The starting design is a nanobody that lies against a largely helical surface of an ABM domain-containing protein from Microbotryum, using all three of its CDR loops and part of its framework. The target sequence may represent a single domain of that protein.

Target: MAMPHPSYNEPFIQLALLTVKEGQGDLAQPLLSKVRQCAESDQEPRCLTFRTSRGSKEDGKGDEFTVYEEYASREALTVHRGLDAFLALANSGLIIKKELILGNEFK

Starting nanobody: QVQLVESGGGLVQPGGSLRLSCAASRSLFSMYIVGWYRQAPGKERESVASHFSDGLTIYADSVKGRFTISRDNAKNTVYLQMNSLKPEDTAVYYCTTLLYGGPGYSWGQGTQVTVSS

A model of the two together, with the target as the first chain:
């Protein structure tokens, strides 16, 4: 059953939960940092929010990352996924599990 | 496919300096990121410095202000200038790269840096 999604022209949230190959979080983090830099730049004027976090190494979660993303429209996400920064991370071979949760912000 | 050969490691006293070199078998323009990683005995490999194709550099907090990554595109060589060295910098240092288009990171064989009085 498909969840209700925002219209093509409405803002939405994507929460990305990424698991990287064991012991390789330090390789992934710079790539994800670059994705954030580009998302916060003039290359992606319709990416409204891009926040990155890494799991605590003390909890054994140093290979797990969370990304909170907000886009003005579905087109903005399509632009994001076409950029070198995104493709470099996606094609790095580092990500072994990815869960994407789509939603809408509420107050 | 890329070959990476590190050199410039050695024994140095605390407070000293070393410059590591990494010769690449392909143009640095084909490389999305080049970087230096290190591994001390009994520890996991950790990031030291990364240099993206557009000039962005990222350093581990433990080396900021002391280490500088740079590249010479004409010589296909990446450098790590290490100043104010400390015993905790003792490790095998690896050069690595991710080419545009993947498929994954390539690694050199490493060069030993030992900081000891």
């Amino acid at each position: 059953m498909a969840m209700p999604h925002p219209s093509y022209n409405e803002p939405f949230i994507q929460l990305a939960l990424l698991t990287v190959k064991e012991g390789q979080g330090d390789l992934a983090q710079p790539l994800l940092s670059k994705v954030r830099q580009c998302a916060e730049s003039d290359q992606e004027p319709r990416c409204l929010t891009f926040r990155t976090s890494r799991g605590s190494k003390e909890d054994g979660k140093g290979d797990e990352f969370t990304v909170y993303e907000e886009y003005a429209s579905r087109e903005a996400l399509t632009v994001h996924r076409g950029l070198d920064a995104f493709l470099a991370l996606a094609n790095s071979g580092l990500i072994i599990k990815k869960e994407l949760i789509l939603g809408n912000e509420f107050k | 496919q890329v070959q990476l050969v590190e050199s410039g490691g050695g024994l140095v006293q605390p407070g000293g300096s070393l410059r590591l070199s990494c010769a690449a078998s392909r143009s640095l323009f084909s490389m999305y990121i080049v970087g230096w990683y290190r591994q001390a005995p009994g520890k996991e490999r950790e990031s030291v410095a990364s240099h993206f194709s557009d000039g962005l550099t990222i350093y581990a907090d433990s080396v900021k202000g002391r280490f500088t990554i740079s590249r010479d595109n004409a010589k296909n060589t990446v450098y790590l200038q290490m100043n104010s060295l400390k015993p905790e910098d003792t490790a095998v240092y690896y050069c690595t790269t991710l080419l545009y288009g993947g498929p994954g990171y390539s690694w050199g064989q490493g060069t030993q840096v030992t900081v000891s009085s």

Residues are numbered sequentially along each chain, so nanobody positions may differ from those of antibody numbering schemes. Nothing here has been tested in the laboratory: the structures and all changes in binding are computed predictions.

One stretch of target helix, from Asp26 to Gln37, provides most of the site. The nanobody's framework meets one end, where its Tyr37 and Ser47 hydrogen bond with Asp26 and its Trp107 rests on Leu27. Further along, Phe52, Asp54, Leu56 and Ile58 of CDR2 between them cover the target's Pro30, Leu31, Lys34 and Gln37. Tyr32 of CDR1 bridges Leu31 and Ala88, while Leu98 and Tyr105 of CDR3 span Leu27, Leu31 and the target's loop residues Ser92 and Leu94. Each mutant is made from, and compared with, the best design so far, called the baseline. All mutations are in the nanobody.

The first mutation, D54Q, replaces the CDR2 aspartate that forms a salt bridge with the target's Lys34. Predicted binding is greatly reduced, and the mutant cannot be placed on the target with confidence. Glutamine can still hydrogen bond but is longer and uncharged, which suggests that the charge pairing helps to anchor this loop.

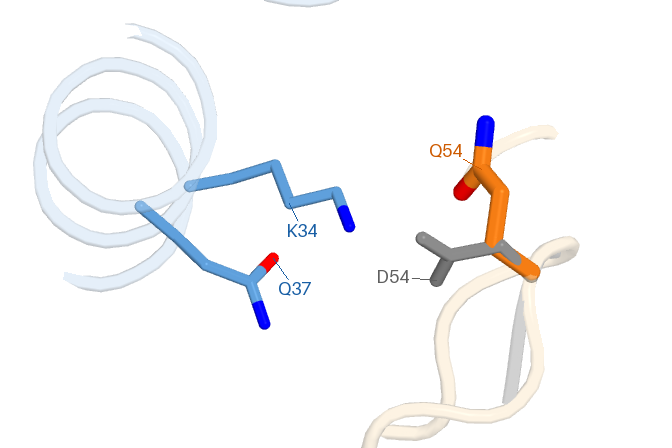
D54Q near the target's Lys34 and Gln37, with the mutant laid onto the baseline pose; in the close-ups, old side chains are gray, new ones orange and target residues blue. Only one of the repeated predictions is pictured each time, with dashes for its possible hydrogen bonds; a bond that most other predictions lack is treated as absent in the text.

F52L alters a CDR2 residue whose ring lies across the target's Pro30, Leu31 and Lys34. The mutant ranks far worse, and no reliable binding arrangement emerges. Leucine is also hydrophobic, so the likely shortfall is in size and shape: a branched chain lacks the broad, flat face of phenylalanine.

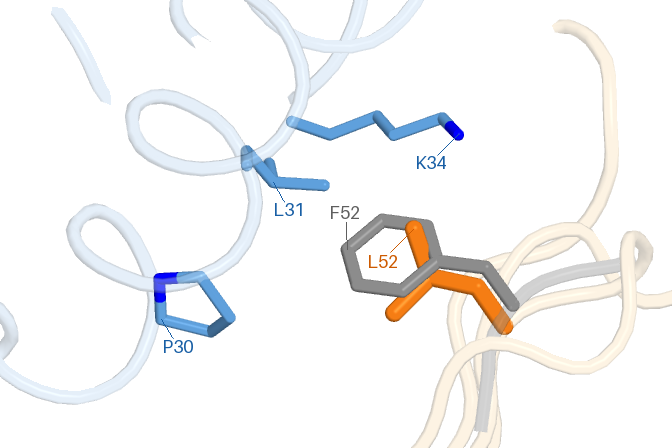
F52L with the target's Pro30, Leu31 and Lys34.

Also in CDR2, S50F puts a large ring in place of a serine that only grazes the target's Pro30. Predicted binding is essentially unchanged, and Ser50 is retained. The new phenylalanine reaches Leu27 and Leu31, but the nanobody shifts. Its Tyr32 leaves Leu31 and picks up Asp84 and Ala85, while its Tyr37 gives up Asp26 for a hydrogen bond to the backbone of Ser92. The added bulk appears to trade one set of contacts for another.

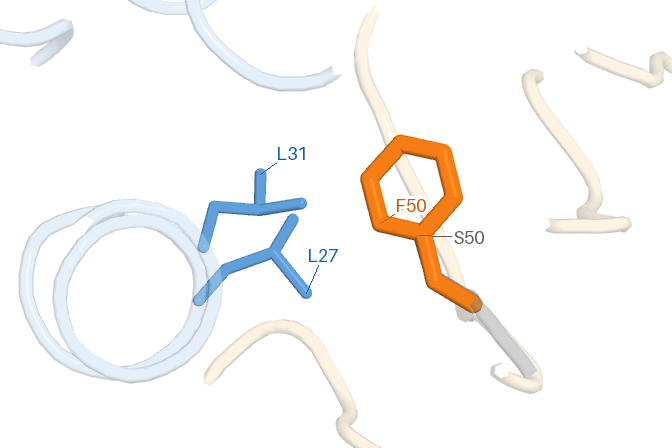
S50F with the target's Leu27 and Leu31, the baseline nanobody laid onto the new pose.

In CDR1, Y32N exchanges the tyrosine touching the target's Leu31 and Ala88 for a small amide. The result is a large predicted loss, with the position of the nanobody left uncertain. Asparagine is probably too short and too polar to cover these nonpolar side chains.

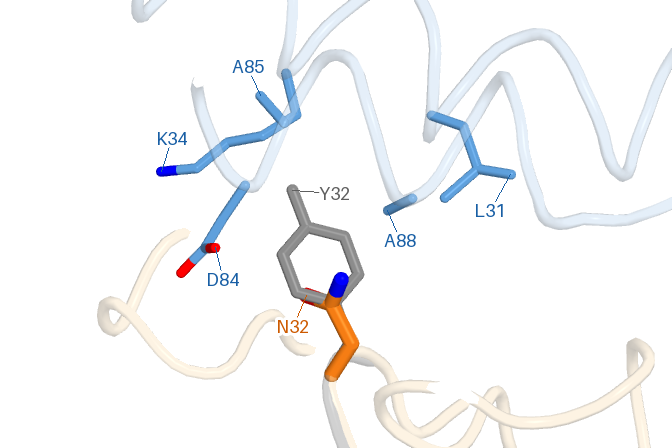
Y32N among the target's Leu31, Lys34, Asp84, Ala85 and Ala88, with the mutant laid onto the baseline pose.

Y32S replaces the same tyrosine, between Leu31 and Ala88, with serine. This is predicted to diminish binding sharply, again without a dependable model of the complex. A hydroxyl close to the backbone seems unable to stand in for a ring that reaches across to the target.

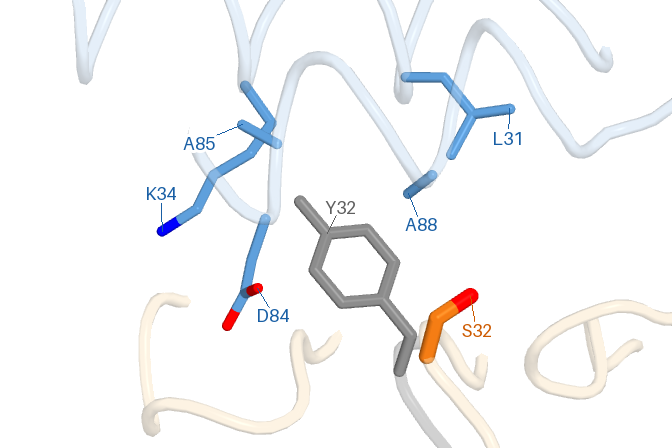
Y32S with the target's Leu31, Lys34, Asp84, Ala85 and Ala88.

The neighboring CDR1 mutation, I33Y, enlarges a residue that makes only glancing contact with the target's Pro30 and Leu31. Predicted binding is improved, and this mutant becomes the baseline. Tyr33 itself merely brushes Pro30, while Tyr32 loses its contact with Leu31 and Leu98 its contact with Ser92. These contacts do not explain the gain, though the ring might help by supporting the surrounding loops.

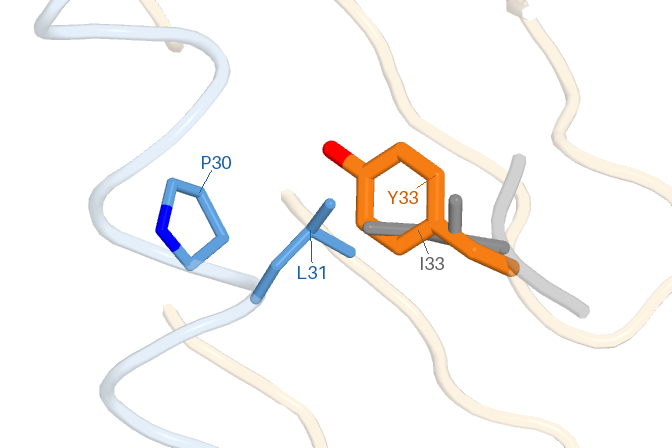
I33Y beside the target's Pro30 and Leu31.

On this new baseline, Y32L substitutes leucine for a tyrosine that now rests on the target's Ala88. The mutant ranks much worse and has no well-defined placement. Since a hydrophobic side chain fares poorly here, as the polar ones do, the position probably needs the reach or flatness of an aromatic ring.

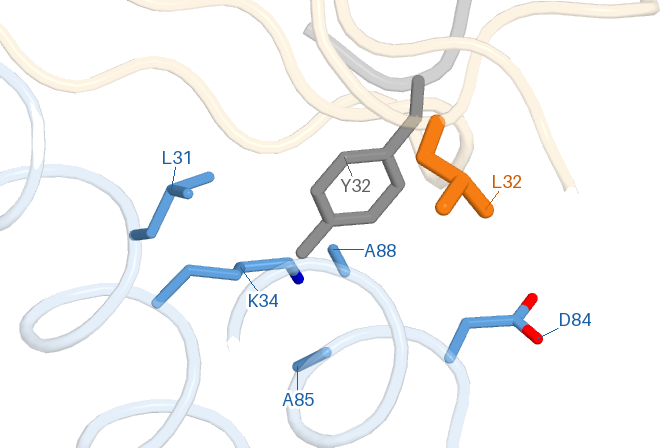
Y32L with the target's Leu31, Lys34, Asp84, Ala85 and Ala88.

F52L is then made in the presence of Tyr33, with Phe52 still covering the target's Pro30, Leu31 and Lys34. Predicted binding is again strongly reduced, and the modelled complex is unreliable. The extra ring in CDR1 apparently cannot compensate for the one removed from CDR2.

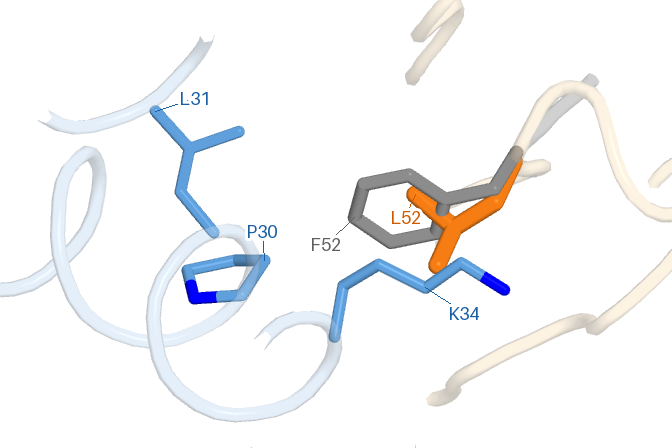
F52L in the Tyr33 background, laid onto the baseline pose, with the target's Pro30, Leu31 and Lys34.

The double mutant Y32F/Y105W alters both CDR1 and CDR3. Beforehand, Tyr32 touches the target's Ala88, and Tyr105 lies against Leu27 and Leu94 while hydrogen bonding to the Leu27 backbone. The pair is predicted to boost binding, and both mutations are carried forward. Phe32 now meets Asp84 and Ala85 as well as Ala88. Trp105 covers Leu27, Leu31 and Leu94, with its hydrogen bond going instead to the backbone of Ser92, and the nanobody's Tyr33 settles against Pro30. Broader packing is a plausible cause, but this mutant cannot show how much either mutation contributes.

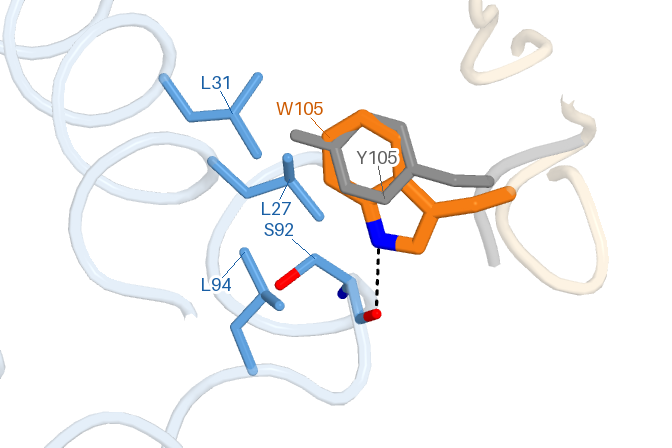
The Y105W mutation of the double mutant, with the target's Leu27, Leu31, Ser92 and Leu94.

L56F changes a CDR2 leucine that in this baseline contacts the target's Lys34 and Gln37. It brings a predicted gain and joins the baseline. Phe56 has the same partners as the leucine, so the benefit may lie in how fully it covers them. Lysine and glutamine have polar tips, but their methylene groups offer nonpolar surface on which a ring can lie.

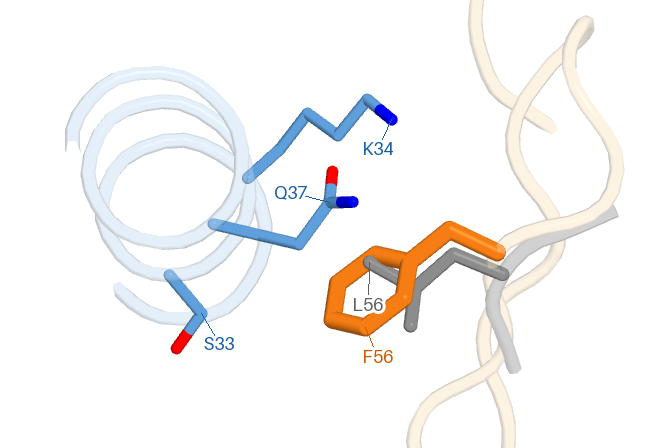
L56F with the target's Ser33, Lys34 and Gln37.

In CDR3, G102S adds a small side chain at a position with no persistent contact with the target. The mutant ranks about level with the baseline, which keeps its glycine. Ser102 also stays clear of the target, and the loop presumably tolerates the small loss of flexibility.

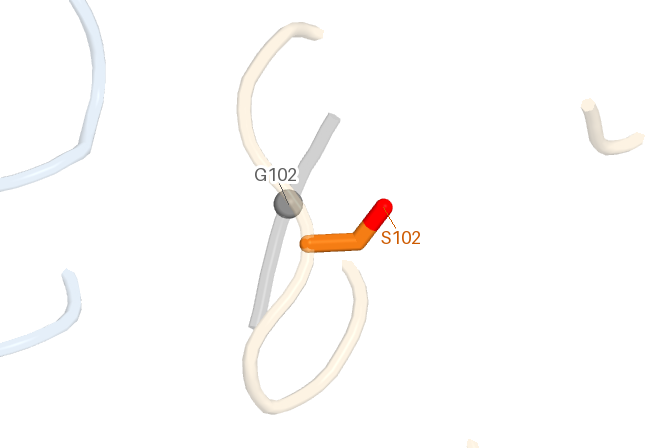
G102S, with no target residue near enough to be drawn.

F29S/F32Y combines two CDR1 mutations. Phe29 has no lasting contact with the target, whereas Phe32 touches Asp84, Ala85 and Ala88. Predicted binding is about the same, and neither mutation is adopted. Ser29 remains out of contact, and the restored Tyr32 keeps only Ala88. Unless the two mutations offset each other, either ring serves at position 32, and the contacts with Asp84 and Ala85 add little.

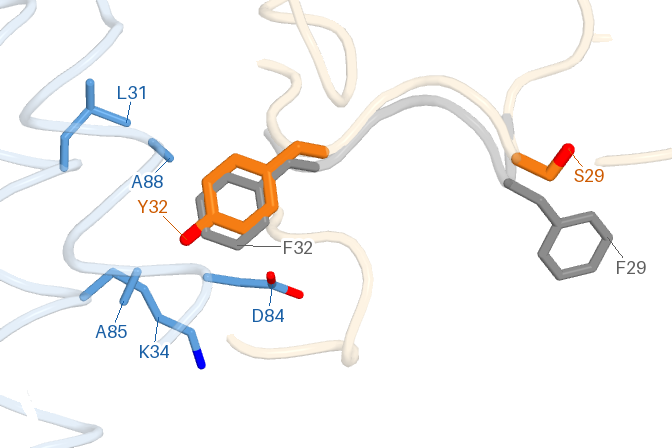
F29S/F32Y with the target's Leu31, Lys34, Asp84, Ala85 and Ala88.

L98I moves the branch point of a CDR3 side chain that sits against the target's Leu31 and Ala88. There is no clear predicted gain or loss, so leucine stays. Ile98 holds Leu31 but not Ala88. Elsewhere, the nanobody's Phe32 gains Lys34, its Tyr33 loses Pro30, and its Tyr37 no longer nestles against Asp26. Keeping an aliphatic group on Leu31 may be enough at this position.

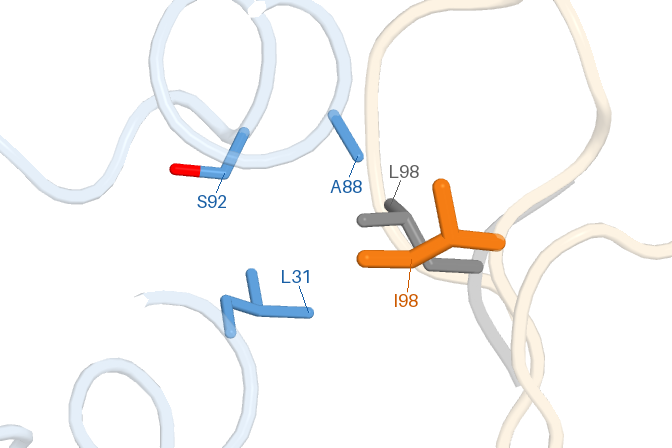
L98I with the target's Leu31, Ala88 and Ser92.

W105Y reverts the CDR3 tryptophan, which covers the target's Leu27, Leu31 and Leu94 and hydrogen bonds to the Ser92 backbone. Predicted binding is effectively unchanged, and the baseline keeps Trp105. Tyrosine touches the same leucines and returns the hydrogen bond to the Leu27 backbone, while Phe32 gains Lys34 and Tyr33 loses Pro30. Either residue seems to supply a suitable ring and hydrogen bond donor, so the earlier gain from Y32F/Y105W cannot be credited to tryptophan alone.

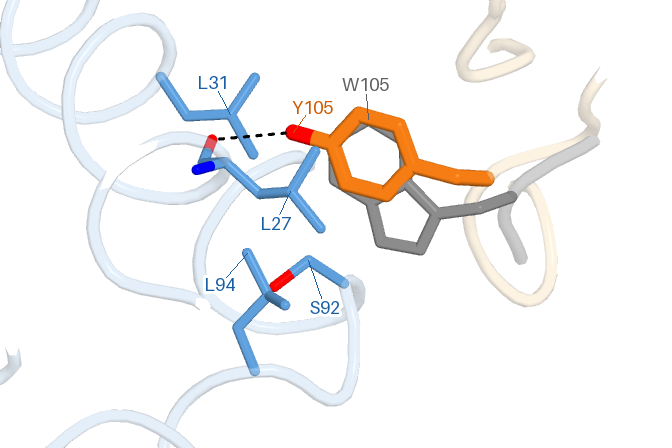
W105Y with the target's Leu27, Leu31, Ser92 and Leu94.

L98H introduces an imidazole ring where leucine meets the target's Leu31 and Ala88. A large loss of binding is predicted. His98 touches Ala88 and Ser92 but no longer Leu31. Phe32 again gains Lys34 and Tyr33 loses Pro30, but those shifts also occur in the neutral L98I and W105Y mutants. The likelier cause is therefore the lost contact with Leu31, which isoleucine preserves, or the cost of placing a polar ring in nonpolar surroundings.

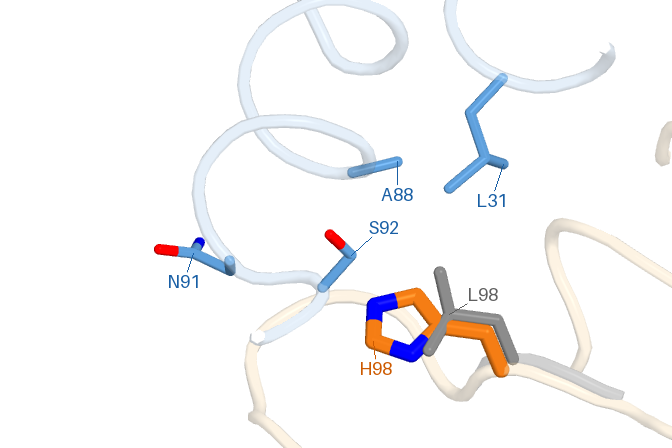
L98H with the target's Leu31, Ala88, Asn91 and Ser92.

F52Q places a flexible amide where the CDR2 phenylalanine spans the target's Pro30, Leu31 and Lys34. The mutant ranks far below the baseline, and how it would sit on the target is unresolved. Together with the leucine mutants, this suggests that the site depends on a broad aromatic surface that neither side chain can supply.

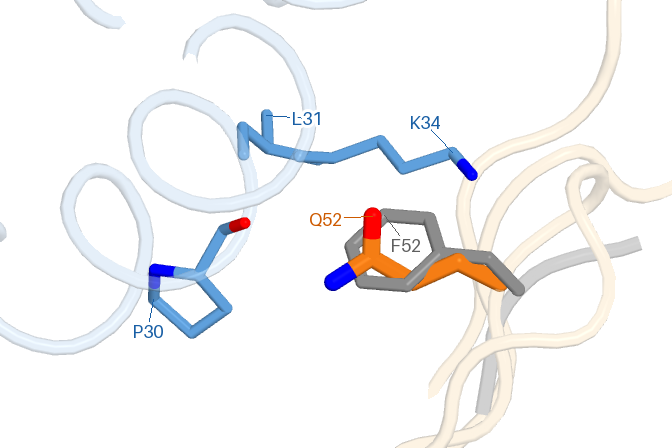
F52Q with the target's Pro30, Leu31 and Lys34, the mutant laid onto the baseline pose.

Y33I restores the original CDR1 isoleucine in place of a tyrosine that now contacts both Pro30 and Leu31 of the target. Predicted binding is substantially reduced, so Tyr33 remains. Ile33 keeps Leu31 but loses Pro30, and Phe32 gains a contact with Leu31. Tyrosine is thus preferred in both backgrounds. Its ring may suit the proline, but that contact also disappears in neutral mutants, so it does not fully account for the difference.

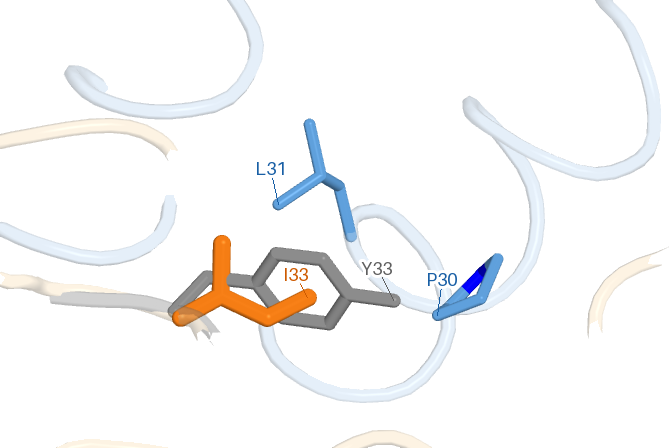
Y33I beside the target's Pro30 and Leu31.

The best design overall is Y32F/I33Y/L56F/Y105W, which ranks far better than the starting nanobody and has a confidently predicted interface.

Final nanobody: QVQLVESGGGLVQPGGSLRLSCAASRSLFSMFYVGWYRQAPGKERESVASHFSDGFTIYADSVKGRFTISRDNAKNTVYLQMNSLKPEDTAVYYCTTLLYGGPGWSWGQGTQVTVSS

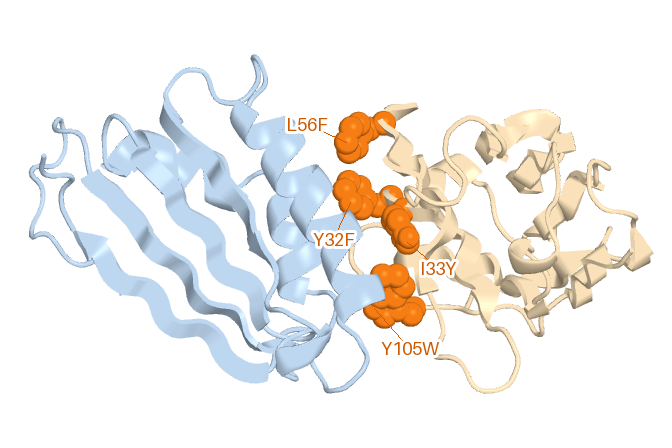
The whole final complex, with the target in pale blue, the nanobody in pale orange and the side chains that differ from the start as orange spheres.

For this target, the predictions favor aromatic coverage of the helix around Pro30, Leu31 and Lys34, together with a complementary charge. On the nanobody, that means phenylalanine at 52, tyrosine over isoleucine at 33, phenylalanine over leucine at 56, and aspartate at 54 to pair with Lys34. Position 32 calls for phenylalanine or tyrosine against the target's Ala88. Position 98 suits leucine or isoleucine against Leu31, and position 105 takes tryptophan or tyrosine, each covering the target's leucines and hydrogen bonding to its backbone. The nanobody's Tyr37, Ser47, Ile58, Tyr100 and Trp107 also contact the target in the final model, but are not varied, so their importance is unknown.

The predictions argue against small, polar or aliphatic replacements for the rings at 32 and 52, against removing the charge at 54, and against histidine at 98. Extra bulk at position 50 shifts the pose without predicted benefit, and the mutations tried away from the interface, at 29 and 102, offer no evident advantage.